# Reshaping an antibody against a glutaredoxin family protein

The target, a glutaredoxin family protein from Burkholderiaceae: MKNAAAAAAPLLTLYSRAWCHLCEEMLTELEPLVRAFGARVEVVDVDADPALVECYDELVPVLVYEGVELSRYRLDAERVRAALATRAA

The starting antibody Fv: VH: QVQLVQSGSELKKPGASVKVSCKASGYTFTRYSIHWVRQAPGQGLEWMGWISTLTGKPTYADDFKGRFVFSLDTSVSTAYLQISSLKAEDTAVYYCARNPMKPGGKEYWGQGTLVTVSS VL: DIVMTQSPLSLPVTPGEPASISCKSSQSLLDKYFGIIKLAWYLQKPGQSPQLLIYWVSNRASGVPDRFSGSGSGTDFTLKISRVEAEDVGVYYCKQDLGLYAFGQGTKLEIK

Computed backbone of the complex, before any changes:
């Protein structure tokens, strides 16, 4: 379900892969933050794109917001919160 | 070379505790969760759960919530399974295993640790 | 909890003949984020730790001979061995990787 407000919502990108428990953990921990700030998460499968495999192979999960890496491996909830709070203000 | 080397077999009495170790080498320990799998004699594989080696957070299958505790010592790249209040039905081989890094990648399993609980 | 049910539980086979093992899940194994079905097959040879044969229904793991194939849809999955060889003896498990993992009961393949 999409609307004009959702299209304008902050977009977090999570570089991930299917067999990645750290990726699943980060996504689970992101959920309340995403909800609190009205943000969206796009999960990108690095294995679907050879260029992404070259960049991210052993590095997933990597969380990016507006071109800036906010976390890798382990969610830095305070940094995500700060980034989203600045945007929302 | 990636290896998971487990501690040796254990013979225990009911009511005792046991701590099985799984020492990892050949890779960055904190990048891969460690799974624990039980196999009672003559029986199939039972997935017990995993522990995040980055955060230390364990996840247990329902049948293993309680007396089974996963832990880590990241300074020596080692995961542990502790079983308290041992029962005869805990007699099994316990395996540690590491997730593959990517689709089609190799899984690595420890050699198994036989825990025998006998009066 | 997702229950995995295998049949048969015992499978005697003459060398050179085909073999087929069925696995049924109690619910869909579709991962909504990646659009893949998280069903795998493992072989545990006598005295050894389990080894991955097939992942995501039909993909052979590295080094697995092409006589092994997997198929399935919905909740019904099949592992086939086109020509059984002596080294294929062991116990075969299906496993689901959606949510909390679970193995099937195992199918013991024996040479008769």
């Amino acid at each position: 379900m999409k609307n004009a407000a959702a299209a304008a919502a902050p977009l977090l990108t999570l570089y991930s892969r299917a067999w990645c428990h750290l990726c699943e953990e980060m996504l689970t921990e992101l959920e309340p933050l995403v909800r609190a700030f009205g943000a969206r998460v796009e999960v990108v499968d690095v294995d679907a794109d050879p260029a992404l495999v070259e960049c991210y192979d052993e590095l997933v999960p990597v969380l990016v917001y507006e071109g800036v890496e906010l976390s890798r491996y382990r969610l830095d909830a305070e940094r995500v919160r700060a980034a989203l709070a600045t945007r929302a203000a | 070379q990636v290896q998971l080397v487990q501690s040796g077999s254990e013979l225990k009495k009911p009511g005792a505790s046991v701590k099985v170790s799984c020492k990892a080498s050949g890779y960055t320990f904190t990048r891969y969760s460690i799974h624990w799998v039980r196999q009672a004699p003559g029986q199939g594989l039972e997935w017990m759960g995993w522990i995040s080696t980055l955060t230390g957070k364990p996840t247990y299958a329902d049948d293993f919530k309680g007396r089974f505790v996963f832990s880590l010592d990241t300074s020596v790249s080692t995961a542990y399974l502790q079983i308290s209040s041992l029962k005869a039905e805990d007699t099994a081989v316990y395996y540690c295993a590491r997730n593959p890094m990517k689709p089609g990648g190799k899984e690595y399993w420890g050699q198994g640790t036989l825990v025998t609980v006998s009066s | 909890d997702i229950v995995m049910t295998q049949s048969p539980l015992s499978l005697p086979v003459t060398p050179g003949e085909p073999a087929s093992i069925s696995c049924k899940s109690s619910q869909s194994l579709l991962d909504k984020y990646f659009g893949i079905i998280k069903l795998a097959w493992y072989l545990q040879k006598p005295g050894q730790s389990p080894q991955l044969l097939i992942y995501w229904v039909s993909n052979r793991a590295s080094g697995v001979p092409d006589r092994f194939s997997g198929s399935g849809s919905g909740t019904d999955f099949t592992l086939k061995i086109s020509r059984v060889e002596a080294e294929d003896v062991g116990v075969y498990y299906c496993k689901q990787d959606l949510g909390l993992y679970a193995f099937g009961q195992g199918t013991k393949l024996e040479i008769k």

The site spans the target's Ser16 to Leu22, the helical Glu24, Glu25 and Leu27, and a patch of Val43, Asp45 and Asp47. Loop residues Glu58, Val60, Tyr73 and Arg74 complete it.

Antibody residues are marked HC (heavy chain) or LC (light chain), and unmarked residues are the target's. Numbering is sequential along each chain. All structures and outcomes here are computed, not measured.

## 1. HC Leu54Gly/Pro103Asp

The starting antibody, our first baseline, has no reliable placement on the target, so both residues' contacts are unknown. Predicted binding is weaker with these swaps. Both could loosen their loops, though no contacts confirm this.

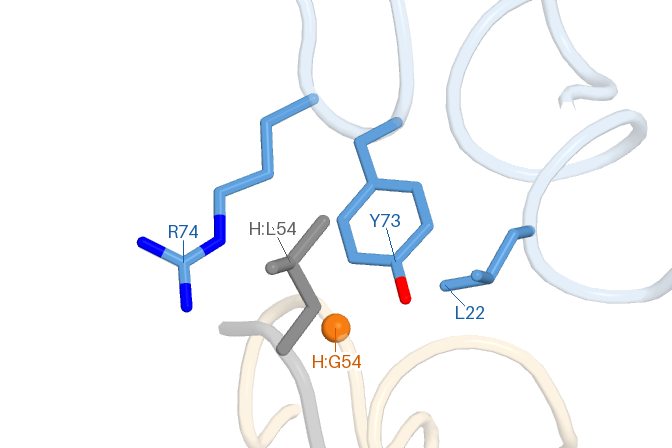
HC Leu54Gly near Leu22, Tyr73 and Arg74, with the old side chain gray, the new orange and target residues blue. Throughout, dashed lines are the polar contacts of just the one model drawn; the text follows the consensus of the predictions, so the two can differ.

## 2. HC Arg31Ser/Leu54Tyr

A positive charge goes and an aromatic ring arrives, at positions with no known partners. The design is inferior by the score, and neither swap can be singled out.

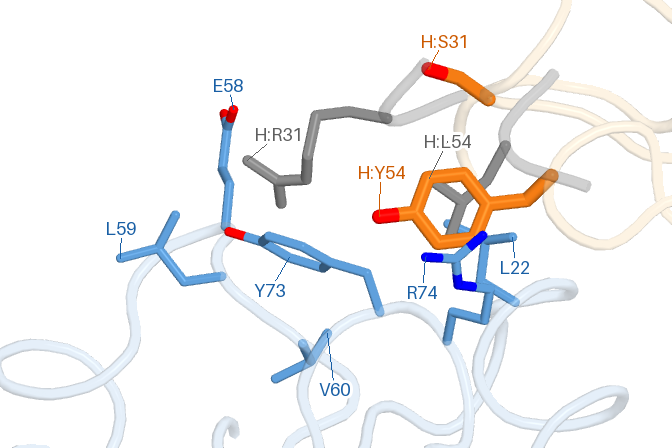
HC Arg31Ser/Leu54Tyr near Leu22, Glu58, Tyr73 and Arg74.

## 3. HC Arg31Tyr/Leu54Ala and LC Tyr55Arg

Two loop residues and one framework residue change, all without established contacts. The combination is expected to hurt, with no dependable structure to say why.

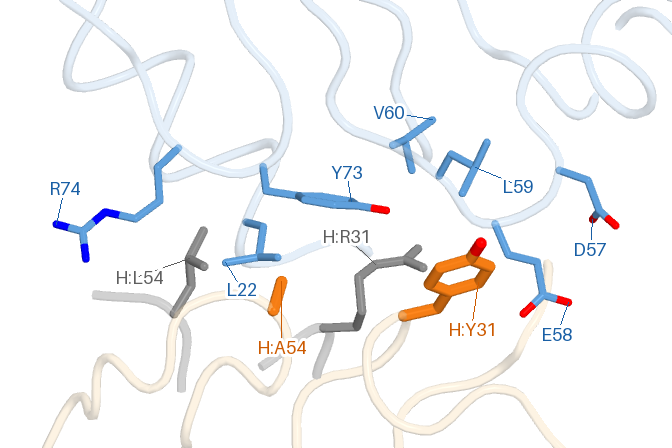
HC Arg31Tyr/Leu54Ala near Leu22, Glu58, Val60 and Tyr73.

## 4. HC Ser52Lys and LC Tyr55Asn

A small hydroxyl gives way to a long, charged chain, and a ring to an amide, again with unknown partners. These swaps are expected to reduce affinity. The placement stays uncertain, as does the cause.

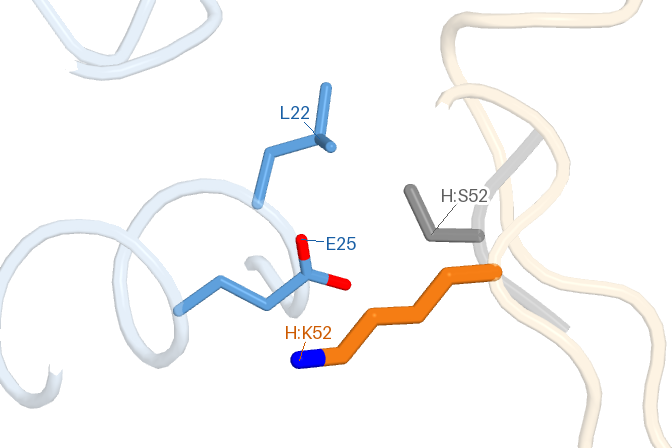
HC Ser52Lys beside Leu22 and Glu25.

## 5. LC Tyr33Asn

In CDR-L1, a compact amide replaces a ring whose contacts are unknown. Predicted binding is stronger, and this becomes the baseline.

The antibody now has a credible placement, with LC Asn33 against Val43. The smaller side chain may let the loop settle onto that target strand.

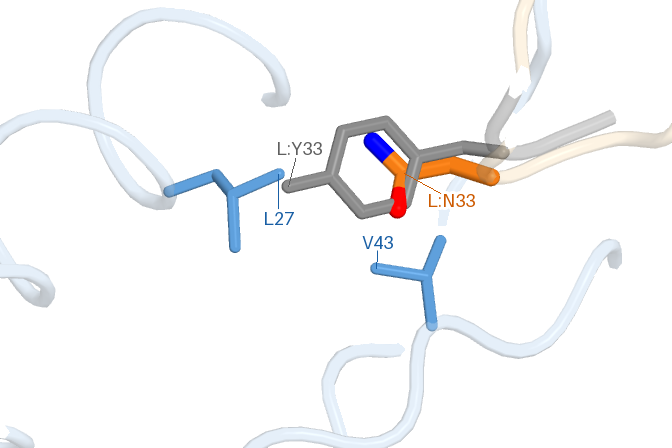
LC Tyr33Asn beside Leu27 and Val43.

## 6. HC Ser33Val and LC Phe34Tyr

HC Ser33 grazes His21, while LC Phe34 nestles among Ser16, Arg17, Ala18, Val43 and Asp45. The design is far inferior by the score and loses its clear placement. The added hydroxyl may not fit that niche, or the valine may crowd His21.

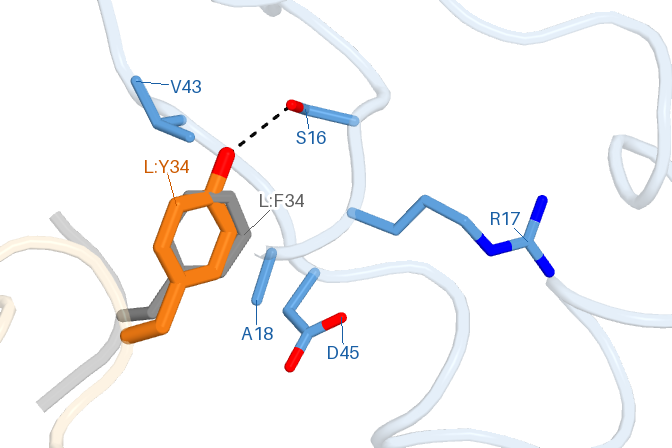
LC Phe34Tyr among Ser16, Arg17, Ala18, Val43 and Asp45.

## 7. HC Ser33Gly and LC Phe34Trp

The serine beside His21 loses its side chain, and the ring between Ala18 and Val43 grows. Predicted binding is much weaker, with no trustworthy contacts. Tryptophan could be too large here, although glycine could also unsettle CDR-H1.

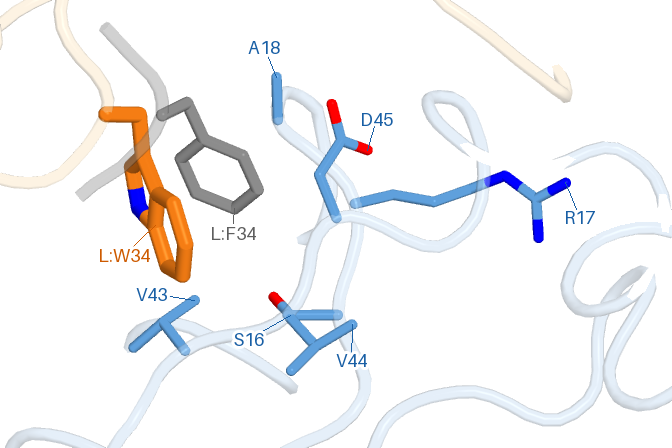
LC Phe34Trp, overlaid on the earlier pose, near Ser16, Ala18, Val43 and Asp45.

## 8. HC Arg31Asn/Leu54Phe and LC Phe34Asp

HC Arg31 hydrogen-bonds to the Glu58 backbone and leans on Tyr73. HC Leu54 meets Leu22, Tyr73 and Arg74, and LC Phe34 fills its niche by Val43.

These swaps are expected to hurt badly, and no clear placement emerges. One plausible cause is trading a well-packed ring for a negative charge near Asp45.

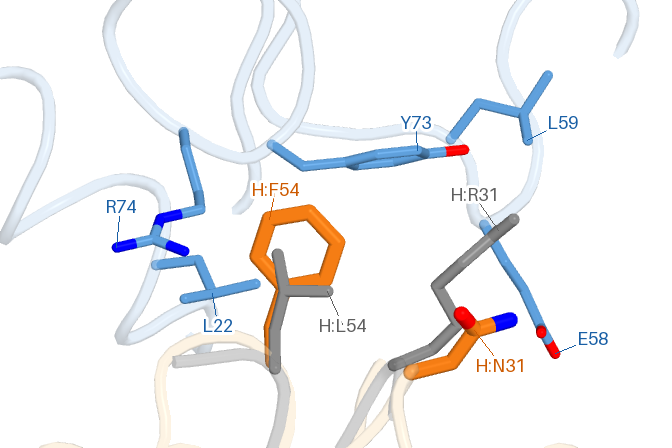
HC Arg31Asn/Leu54Phe, overlaid on the earlier pose, near Leu22, Glu58 and Tyr73.

## 9. HC Asn99Asp

In CDR-H3, HC Asn99 hydrogen-bonds to the Trp19 backbone. The swap is expected to reduce affinity and leaves the placement uncertain. Aspartate lacks the amide's hydrogen-bond donor, which may matter in this baseline.

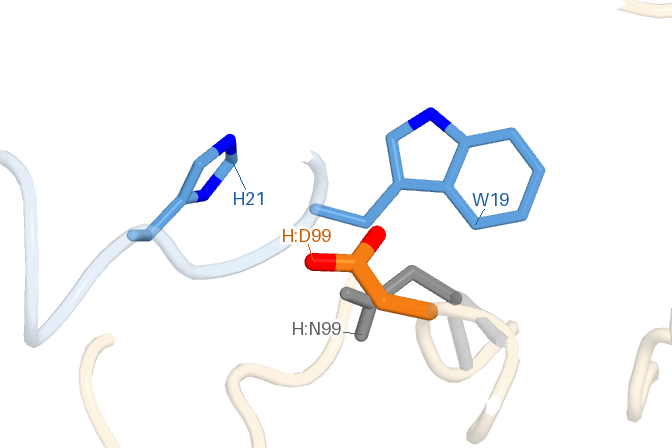
HC Asn99Asp beside Trp19 and His21.

## 10. HC Thr55Ile/Pro100Phe

HC Thr55 rests against Arg74, and HC Pro100 against Trp19. By the score, this design is inferior.

Both replacements keep those partners, and HC Ile55 adds Leu22 and a backbone hydrogen bond to Arg74. However, HC Arg31 leaves Tyr73 and HC Leu54 leaves Arg74, losses that may outweigh the gains.

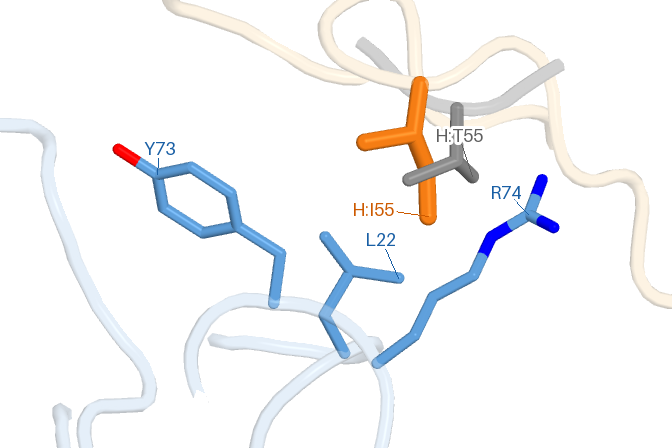
HC Thr55Ile near Leu22, Tyr73 and Arg74, with the old binder overlaid on the new pose.

## 11. HC Leu54Tyr/Met101Trp

HC Leu54 touches Leu22, Tyr73 and Arg74, while HC Met101 lies against Arg17 and makes a backbone hydrogen bond to it. The pair is expected to enhance affinity, and both swaps join the baseline.

HC Tyr54 keeps the same partners. HC Trp101 loses the hydrogen bond but spreads across Arg17, Cys20, Glu58 and Val60, and HC Asn99 now packs against Trp19. The broad indole ring probably covers this surface better, though neither swap is tested alone.

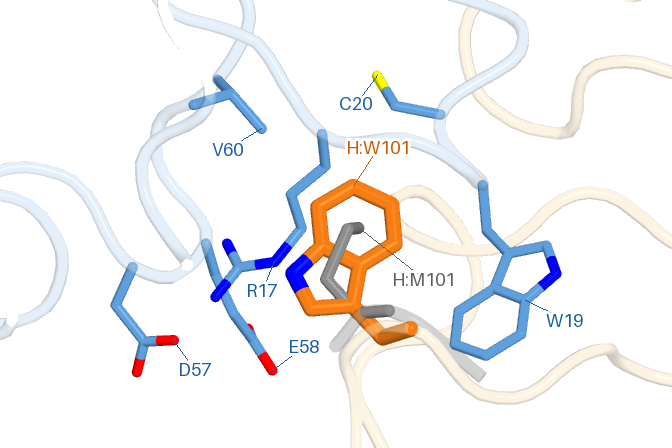
HC Met101Trp among Arg17, Cys20, Glu58 and Val60.

## 12. HC Ser33Gly/His35Trp and LC Trp56Phe

Both HC residues brush His21, and LC Trp56 covers Ala18 and Trp19. Predicted binding is far weaker.

HC Gly33 has no steady partner, HC Trp35 only skims His21, and LC Phe56 keeps just Ala18. Trp19 finds other partners, but HC Arg31 loses a hydrogen bond to the Val60 backbone and HC Pro103 leaves Asp47. The rearrangement around Trp19 may disturb the wider fit.

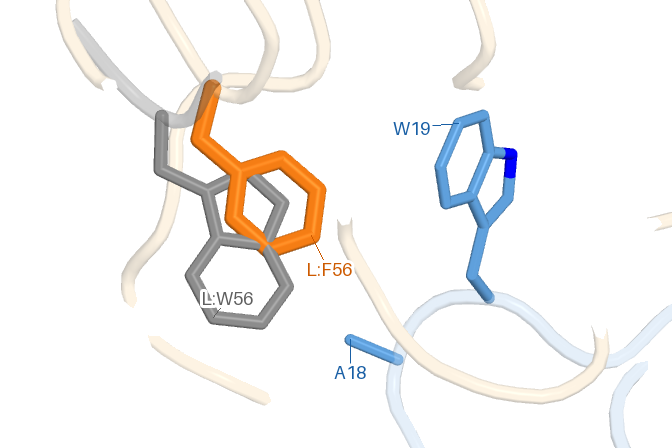
LC Trp56Phe beside Ala18 and Trp19.

## 13. HC Tyr32Gly and LC Asn33Gln/Tyr55Ile

HC Tyr32 hydrogen-bonds to Glu58, LC Asn33 touches Val43, and LC Tyr55 sits against Trp19. The swaps are expected to reduce affinity sharply, and the placement becomes unreliable. Removing two engaged tyrosines is a likely cost, and the longer glutamine may add to it.

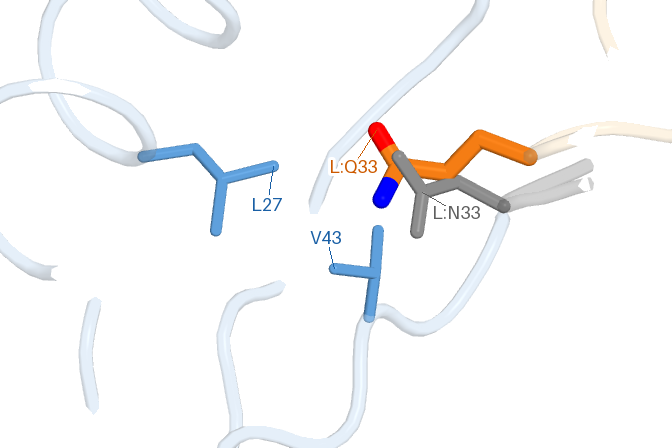
LC Asn33Gln beside Leu27 and Val43.

## 14. HC Arg31Thr/Ser52Val/Asn99Asp

HC Arg31 hydrogen-bonds to the Glu58 and Val60 backbones and touches Tyr73. HC Ser52 hardly reaches Leu22 and Glu25, and HC Asn99 rests on Trp19. This design is far superior by the score, and all three swaps carry forward.

HC Val52 fits against His21, Leu22 and Glu25. Nearby, HC Thr55 gains a hydrogen bond to Glu25, and both it and HC Lys57 pack there. HC Thr31 merely brushes Glu58, HC Asp99 stays on Trp19, and HC Lys102 loses a salt bridge to Asp57.

A closer fit of CDR-H2 to the helix may outweigh the lost polar bonds. HC Asn99Asp was unfavorable alone, so it is either carried by its companions or better suited to this setting.

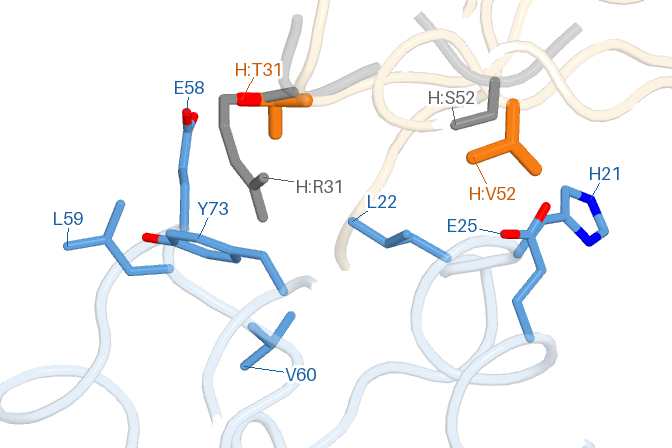
HC Arg31Thr/Ser52Val near His21, Leu22, Glu25 and Glu58.

## 15. HC Thr31Ile/Val52Leu/Tyr54Ser

HC Thr31 grazes Glu58, HC Val52 sits on the helix, and HC Tyr54 spans Leu22, Tyr73 and Arg74. Together the swaps are expected to hurt greatly.

HC Ile31 presses against Glu58 and HC Leu52 keeps the helix contacts, but HC Ser54 only skims Leu22. The hydrogen bonds from HC Tyr32 and HC Thr55 disappear. These losses probably outweigh a new salt bridge between HC Lys57 and Glu25.

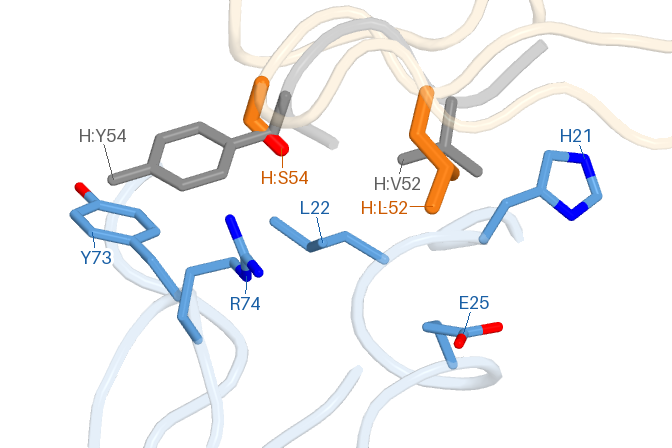
HC Val52Leu/Tyr54Ser near His21, Leu22, Glu25, Tyr73 and Arg74.

## 16. HC Val52Phe

HC Val52 contacts His21, Leu22 and Glu25. With phenylalanine, predicted binding is much weaker and no convincing placement remains. The ring is probably too bulky for the space against the helix.

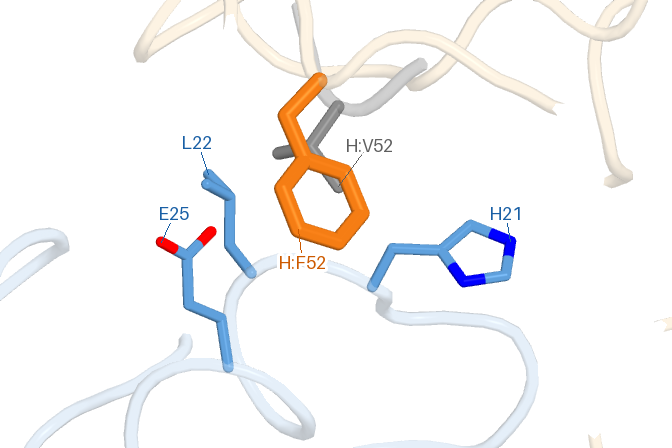
HC Val52Phe beside His21, Leu22 and Glu25.

## 17. HC His35Asn/Thr55Tyr/Lys102Ile

HC Thr55 hydrogen-bonds to Glu25 and touches Arg74. HC His35 brushes His21, and HC Lys102 lightly meets Arg17, Trp19 and Asp47. The result is far inferior by the score.

HC Asn35 has no steady partner, HC Tyr55 lies on Leu22 and Arg74, and HC Ile102 on Trp19 and Asp47. Despite gains elsewhere, the threonine's hydrogen bond is gone, HC Val52 leaves Glu25, HC Asp99 leaves Trp19 and HC Trp101 leaves Cys20. Both CDR-H2 and CDR-H3 may fit less well.

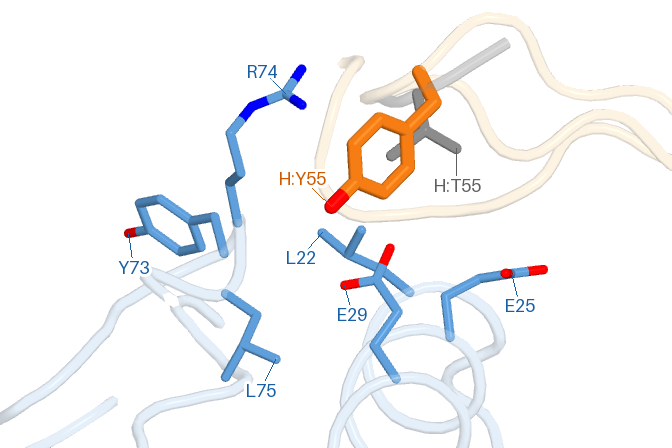
HC Thr55Tyr near Leu22, Glu25 and Arg74.

## What this target wants

Design 14 is the best overall, with far stronger predicted binding than the start. It carries HC Arg31Thr/Ser52Val/Leu54Tyr/Asn99Asp/Met101Trp and LC Tyr33Asn.

Its sequence: VH: QVQLVQSGSELKKPGASVKVSCKASGYTFTTYSIHWVRQAPGQGLEWMGWIVTYTGKPTYADDFKGRFVFSLDTSVSTAYLQISSLKAEDTAVYYCARDPWKPGGKEYWGQGTLVTVSS VL: DIVMTQSPLSLPVTPGEPASISCKSSQSLLDKNFGIIKLAWYLQKPGQSPQLLIYWVSNRASGVPDRFSGSGSGTDFTLKISRVEAEDVGVYYCKQDLGLYAFGQGTKLEIK

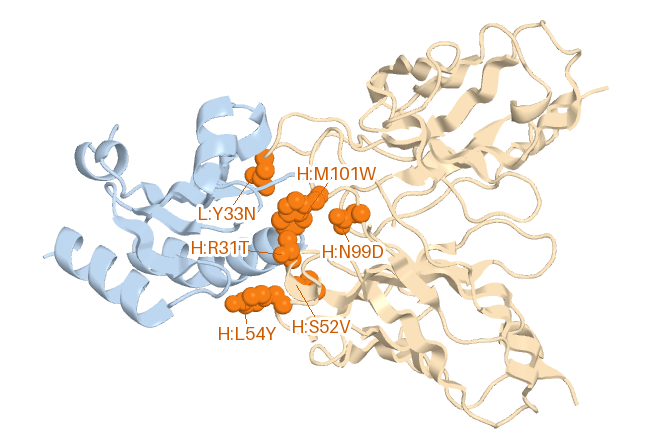
The final complex, with the target pale blue, the binder pale orange and side chains that differ from the start as orange spheres.

The predictions favor a largely aromatic interface. LC Phe34 fills the niche by Ala18 and Val43, HC Trp101 spans Arg17, Cys20, Glu58 and Val60, and HC Tyr54 covers Leu22, Tyr73 and Arg74. LC Tyr55 and LC Trp56 join HC Asp99 and HC Pro100 around Trp19, while HC Trp50 and LC Tyr101 meet His21.

Elsewhere they favor compact side chains: a small hydrophobic HC Val52 on the helix and a short LC Asn33 by Val43. Modelled hydrogen bonds link HC Thr55 to Glu25, HC Tyr32 to Glu58, LC Tyr101 to His21 and LC Lys38 to the Ala18 backbone.

The predictions argue most directly against bulky rings at HC 52 and LC 33. They also disfavor shrinking HC 54 or replacing HC Thr55, LC Phe34 or the aromatics around Trp19, though that evidence comes only from combined swaps.